Biochemist: The target is a DUF465 domain-containing protein from Nitrobacteraceae.

Target sequence: MSGVSEPPQLRIITLRAQIAELGAAIRLLRQAGMDNAAAELLLVRKRAELEGLMLPGRSARSDPPTGEV

Starting minibinder: PSAEEEKERVVEAFREGLRPEFEKIGLSESKVERILRAIREDDRLFGFIKGVVELARSLSPEKKRLLLRVALLIAKEIAEAAAQ

Here is the predicted structure of the unmutated complex.
């Protein structure tokens, strides 16, 4: 079941927490009229990393049993 | 108070607010000093950190910690990019 290392599961949880924290901080910064461009860029990078961890099968690493349904 | 005095006060407030986070994240003292130097030397980053420190004073302890932690993440990224 866990033939792949545990890092992806734990990393996903960590990334989701970081993304939520960045989002909350960006809202606080916007409400205060503060520059949040660096925070938004970091958020984009974190979301891209999370997406990559959730879609590794797209590279056909494993054979989907039937490729479809 | 002079601009230099205010800058050091802001940097000190930032360092003190984040003291528990430095240990938790495993940042060495040399990395902390590099981050603080980047804040002093980059006026745009300093203005951001000053605003964060001022905003944090009016926040609940939970939101203050969140904001300071995100600010550290941003400052660390900028300092690391400058080192590359």
């Amino acid at each position: 079941m866990s033939g792949v290392s545990e890092p992806p599961q734990l990393r996903i949880i960590t990334l989701r927490a970081q993304i939520a924290e960045l989002g909350a901080a960006i809202r606080l910064l916007r409400q205060a009229g503060m520059d949040n461009a660096a925070a938004e860029l970091l958020l984009v990078r974190k979301r891209a990393e999370l997406e990559g961890l959730m879609l590794p099968g797209r590279s056909a690493r494993s054979d989907p049993p039937t490729g479809e349904v | 108070p002079s601009a230099e005095e205010e800058k050091e006060r802001v940097v000190e407030a930032f360092r003190e607010g984040l003291r528990p986070e430095f240990e938790k994240i495993g940042l060495s003292e040399s990395k902390v000093e590099r981050i603080l130097r980047a804040i002093r030397e980059d006026d745009r980053l300093f203005g951001f950190i000053k605003g964060v420190v001022e905003l944090a004073r009016s926040l609940s302890p939970e939101k203050k910690r969140l904001l300071l932690r995100v600010a550290l993440l941003i400052a660390k990224e900028i300092a690391e990019a400058a080192a590359q």

Structural biologist: All structures and effects on binding discussed here are computed, not measured.

Biochemist: What happens to the binder with glutamine in place of Leu73 and glutamate in place of Ala81?

Structural biologist: Leu73 rests against the target's Leu42, while Ala81 has no lasting contact. The variant ranks about level with the starting design, which remains the baseline. Gln73 only grazes target Leu42 and Lys46, and Glu81 forms a salt bridge with target Arg45. A gain in charge pairing may offset a loss of packing.

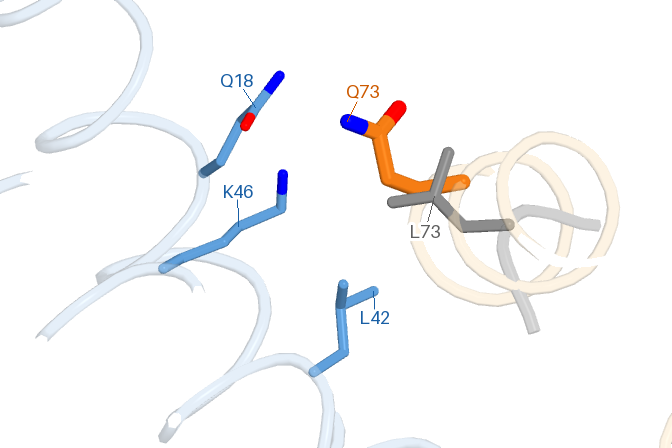
Glutamine (orange) in place of Leu73 (gray), with target Gln18, Leu42 and Lys46 in blue. Throughout, dashed lines are the polar contacts of just the one model drawn; a bond that most other predictions lack is treated as absent in the text.

Biochemist: And phenylalanine in place of Leu55?

Structural biologist: Leu55, on the binder's third helix, meets target Ala32 and Met34. Predicted binding is essentially unchanged, so leucine stays. The ring keeps those partners and reaches target Leu28, suggesting room for bulk but little reward.

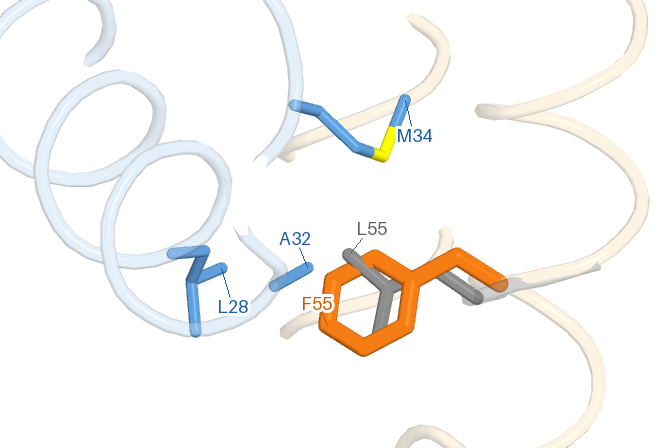
Phenylalanine in place of Leu55, with target Leu28, Ala32 and Met34.

Biochemist: What about arginine in place of Leu66?

Structural biologist: Leu66, on the binder's fourth helix, lies against target Glu21. This variant ranks worse, even though Arg66 forms a salt bridge with that glutamate. Binder Arg69 already pairs with it, so another positive charge may not repay the lost nonpolar contact.

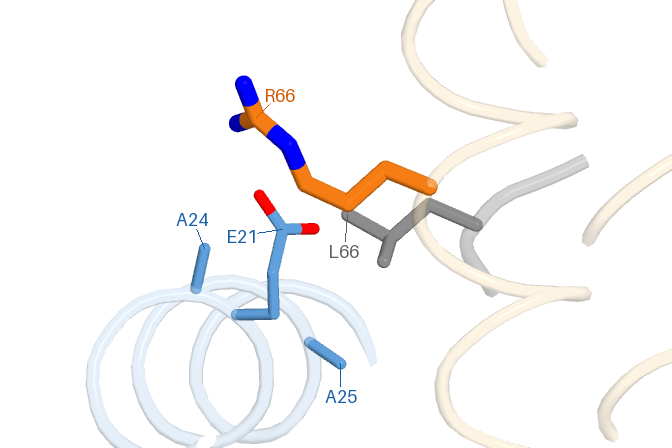
Arginine in place of Leu66, with target Glu21, Ala24 and Ala25.

Biochemist: Tyrosine in place of Val52, with asparagine in place of Arg69?

Structural biologist: Val52, on the third helix, brushes target Leu29 and Met34, and Arg69 makes that bridge to Glu21. Together the edits are predicted to impair binding. Tyr52 settles against Leu29 while binder Phe48 loses its contact there, and Asn69 scarcely reaches Glu21. Crowding, the missing salt bridge or both could be responsible.

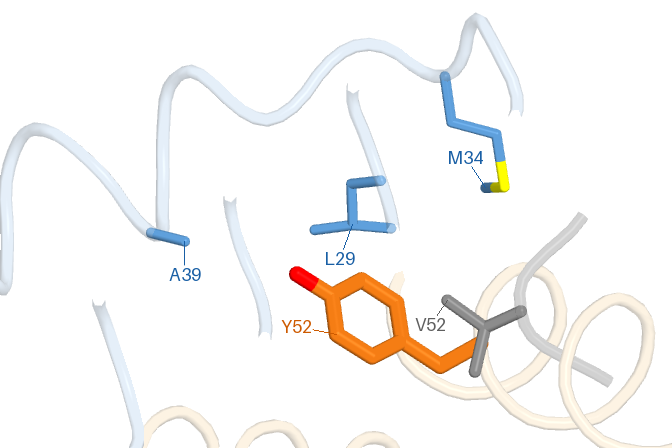
Tyrosine in place of Val52, with target Leu29, Met34 and Ala39.

Biochemist: How about isoleucine in place of Leu66 and alanine in place of Val70?

Structural biologist: Leu66 touches target Glu21, and Val70, a turn along, covers target Glu21, Leu22 and Ala25. The ranking hardly moves, and the baseline stands. Ile66 shifts to target Ala24 and Ala25, while Ala70 retains only Leu22. Isoleucine may cover some of the surface that alanine vacates.

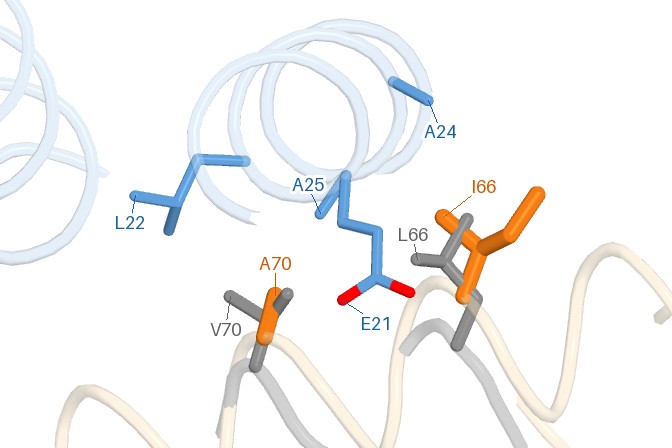
Isoleucine in place of Leu66 and alanine in place of Val70, with target Glu21, Leu22, Ala24 and Ala25.

Biochemist: Tyrosine in place of Phe48, plus glutamate in place of Leu66?

Structural biologist: Phe48, on the third helix, leans on target Leu29, and Leu66 on target Glu21. The variant ranks far worse. Its placement on the target is too uncertain to read contacts from. Glu66 might repel Glu21, or the tyrosine hydroxyl might be costly to bury, but neither edit can be singled out.

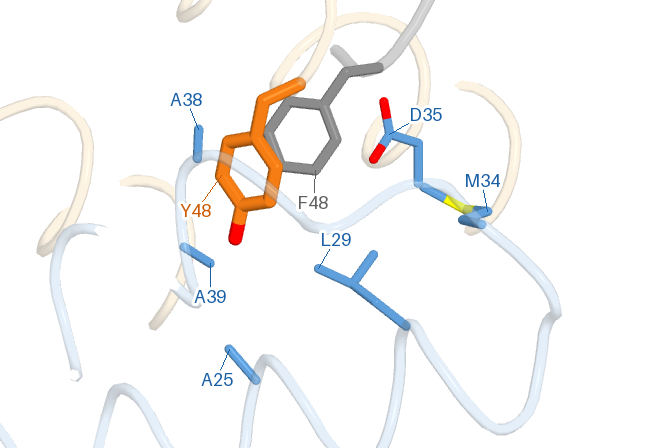
Tyrosine in place of Phe48, with target residues including Leu29, Met34, Ala38 and Ala39.

Biochemist: What does tryptophan in place of Val52 do?

Structural biologist: The valine makes only glancing contact with target Leu29 and Met34. Replacing it is predicted to impair binding. Trp52 presses on Leu29, and binder Phe48 loses that contact, just as with tyrosine. A large ring here seems to compete with Phe48 for the same surface.

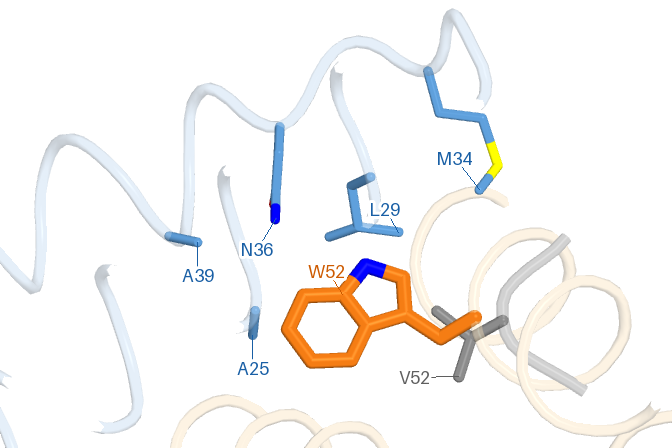
Tryptophan in place of Val52, with target residues including Ala25, Leu29 and Met34.

Biochemist: And valine in place of Ile74?

Structural biologist: Ile74, on the fourth helix, sits against target Ala39. This variant ranks better and becomes the baseline. Val74 meets both Ala38 and Ala39, and binder Arg44 gains a salt bridge to target Asp35. The shorter side chain may let the binder settle closer to those small alanines.

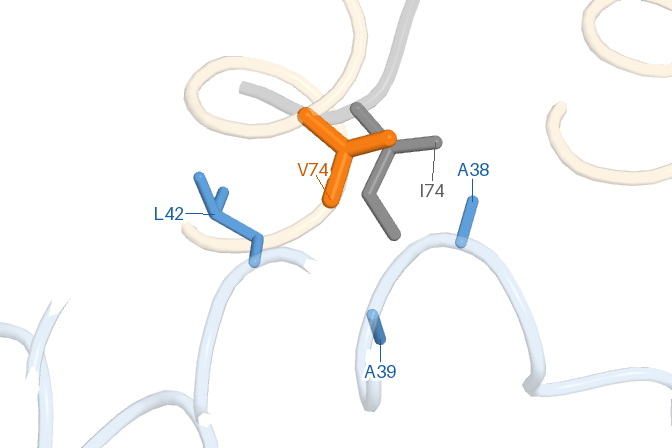
Valine in place of Ile74, with target Ala38, Ala39 and Leu42.

Biochemist: What about methionine in place of Leu73?

Structural biologist: In the current baseline, Leu73 contacts target Gln18. The edit is predicted to improve binding and is carried forward. Met73 keeps Gln18 and adds target Leu22, Leu42 and Lys46. Its flexible, unbranched chain probably reaches between the target's helices more easily than leucine does.

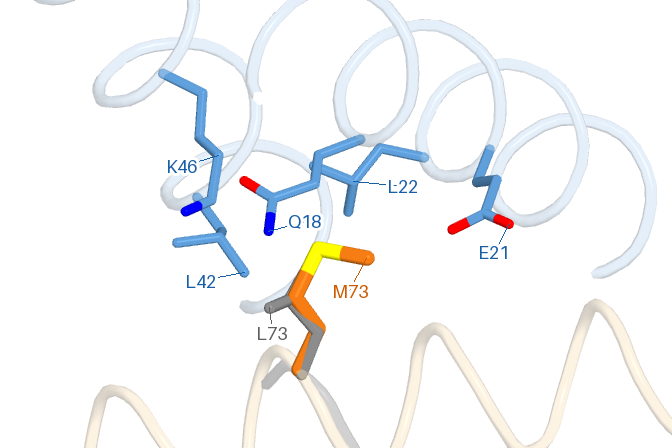
Methionine in place of Leu73, with target Gln18, Glu21, Leu22, Leu42 and Lys46.

Biochemist: Lysine in place of Arg69, together with serine in place of Met73?

Structural biologist: Arg69 pairs with target Glu21, and Met73 spans target Gln18, Leu22, Leu42 and Lys46. The combination ranks worse than the baseline. Lys69 preserves the salt bridge and lies along Glu21, whereas Ser73 merely skims Leu42. Lost methionine packing is the likelier cause, though the edits are not separated.

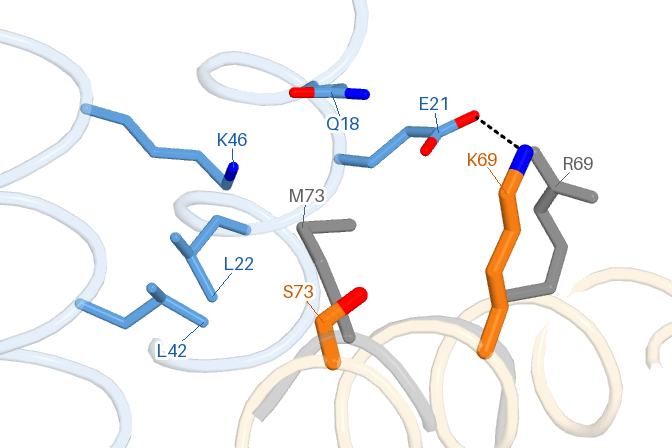
Serine in place of Met73 and lysine in place of Arg69, with target Gln18, Glu21, Leu22, Leu42 and Lys46.

Biochemist: How does serine in place of Leu55 fare?

Structural biologist: Leu55 covers target Ala32 and Met34. The edit is predicted to impair binding. Ser55 hardly reaches either residue. Since phenylalanine is tolerated here, this patch appears to need a hydrophobic side chain of reasonable size.

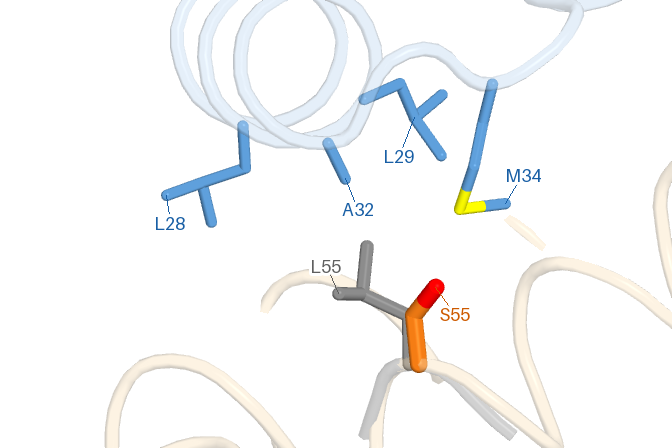
Serine in place of Leu55, with target Leu28, Leu29, Ala32 and Met34.

Biochemist: Isoleucine in place of Leu59?

Structural biologist: Leu59, in a binder loop, just brushes target Leu28. The variant ranks about the same and is not kept. Ile59 has no persistent target contact, while binder Leu67 picks up Leu28, so little seems to depend on this peripheral contact.

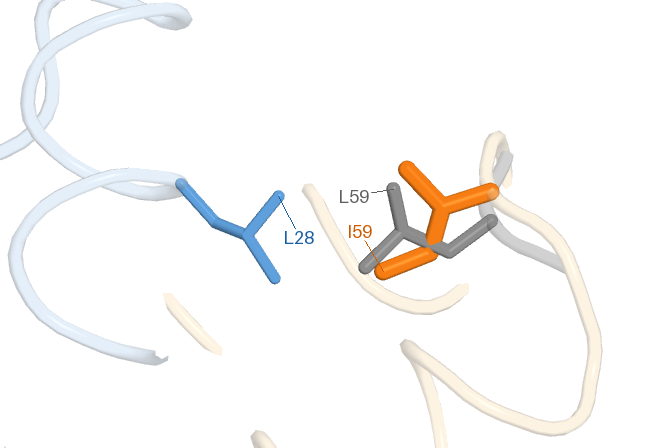
Isoleucine in place of Leu59, with target Leu28.

Biochemist: What of proline in place of Lys63 and glutamate in place of Ala81?

Structural biologist: They sit at opposite ends of the fourth helix, Lys63 against target Leu28 and Ala81 without a steady partner. The variant ranks better, and both edits join the baseline. Pro63 only grazes Leu28, and Glu81 again bridges to target Arg45. Binder Phe48 gains target Ala38 and Ala39, and binder Leu55 gains Leu28. Proline often suits a helix's first turn, and the bridge may help too, but neither edit is tested alone, and the earlier variant with Glu81 only ranks level.

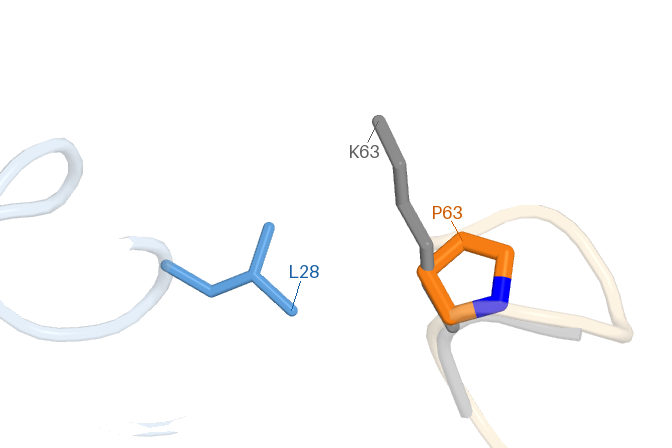
Proline in place of Lys63, with target Leu28.

Biochemist: Isoleucine in place of Leu66, with glutamate in place of Met73?

Structural biologist: Leu66 now touches target Glu21 and Ala24, and Met73 still reaches target Gln18, Leu22, Leu42 and Lys46. This pair is predicted to impair binding severely. Ile66 keeps only Glu21, and Glu73 scarcely meets Leu42. Binder Val74 and Glu77 also lose Leu42, and binder Phe48 loses target Ala38. Because Ile66 is tolerated in an earlier pairing, I suspect the charge placed beside the target's leucines.

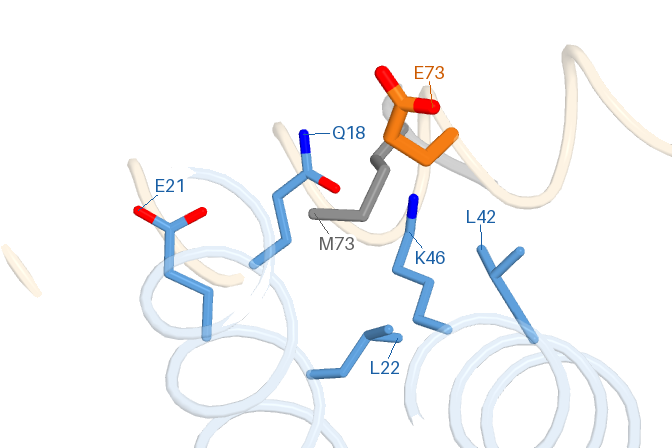
Glutamate in place of Met73, with target Gln18, Glu21, Leu22, Leu42 and Lys46.

Biochemist: And lysine in place of Arg37?

Structural biologist: Arg37, on the binder's second helix, has no stable contact with the target. Predicted binding stays much the same, so arginine remains. Lys37 makes none either, and although binder Met73 loses target Lys46, keeping the charge away from the interface appears to matter little.

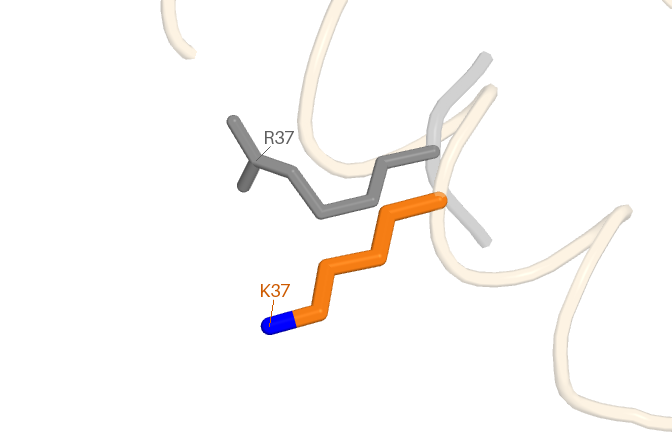
Lysine in place of Arg37, with no target residue near enough to draw.

Biochemist: What about alanine in place of Leu18 and proline in place of Ser60?

Structural biologist: Leu18 is in the binder's first helix and Ser60 in the loop before its fourth, and neither steadily touches the target. The variant ranks better, and both edits are kept. Neither new residue engages the target, and binder Met73 loses target Lys46, so the contacts do not explain the gain. An effect on the binder's own fold is possible.

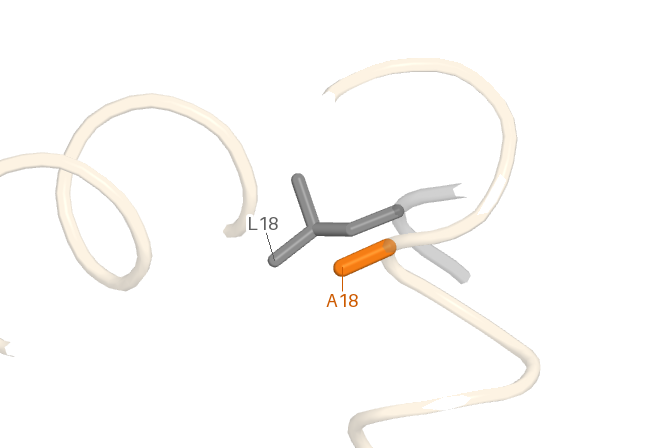
Alanine in place of Leu18, with no target residue near enough to draw.

Biochemist: Which design is best overall?

Structural biologist: That last variant, which ranks far better than the start and has a confidently predicted interface. It carries Ala18, Pro60, Pro63, Met73, Val74 and Glu81.

Final sequence: PSAEEEKERVVEAFREGARPEFEKIGLSESKVERILRAIREDDRLFGFIKGVVELARSLPPEPKRLLLRVALMVAKEIAEEAAQ

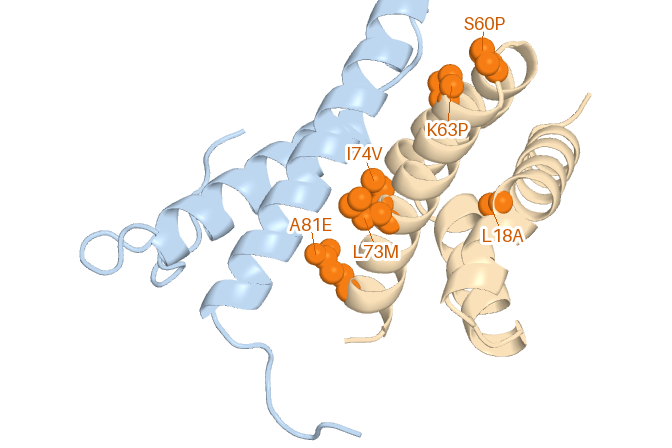
The final complex, with the target pale blue, the binder pale orange and side chains that differ from the start as orange spheres.

Biochemist: So what does this target want from a binder?

Structural biologist: The predictions favor a hydrophobic face on the binder's third and fourth helices, edged with complementary charges. On the third, Phe48 and Leu55 cover the target's patch around Leu29, with a compact Val52 between them. On the fourth, Leu66, Leu67 and Val70 lie along the target's helix from Glu21 to Leu29. Flexible Met73 suits target Leu22 and Leu42, and small Val74 suits target Ala38 and Ala39. Around them, binder Arg69, Glu77 and Glu81 pair with target Glu21, Lys46 and Arg45, respectively.

The predictions disfavor large rings at binder position 52, serine at 55 and arginine at 66. They also argue against glutamate at 66, serine or glutamate at 73, tyrosine at 48 and losing the positive charge at 69, though those warnings rest on paired edits.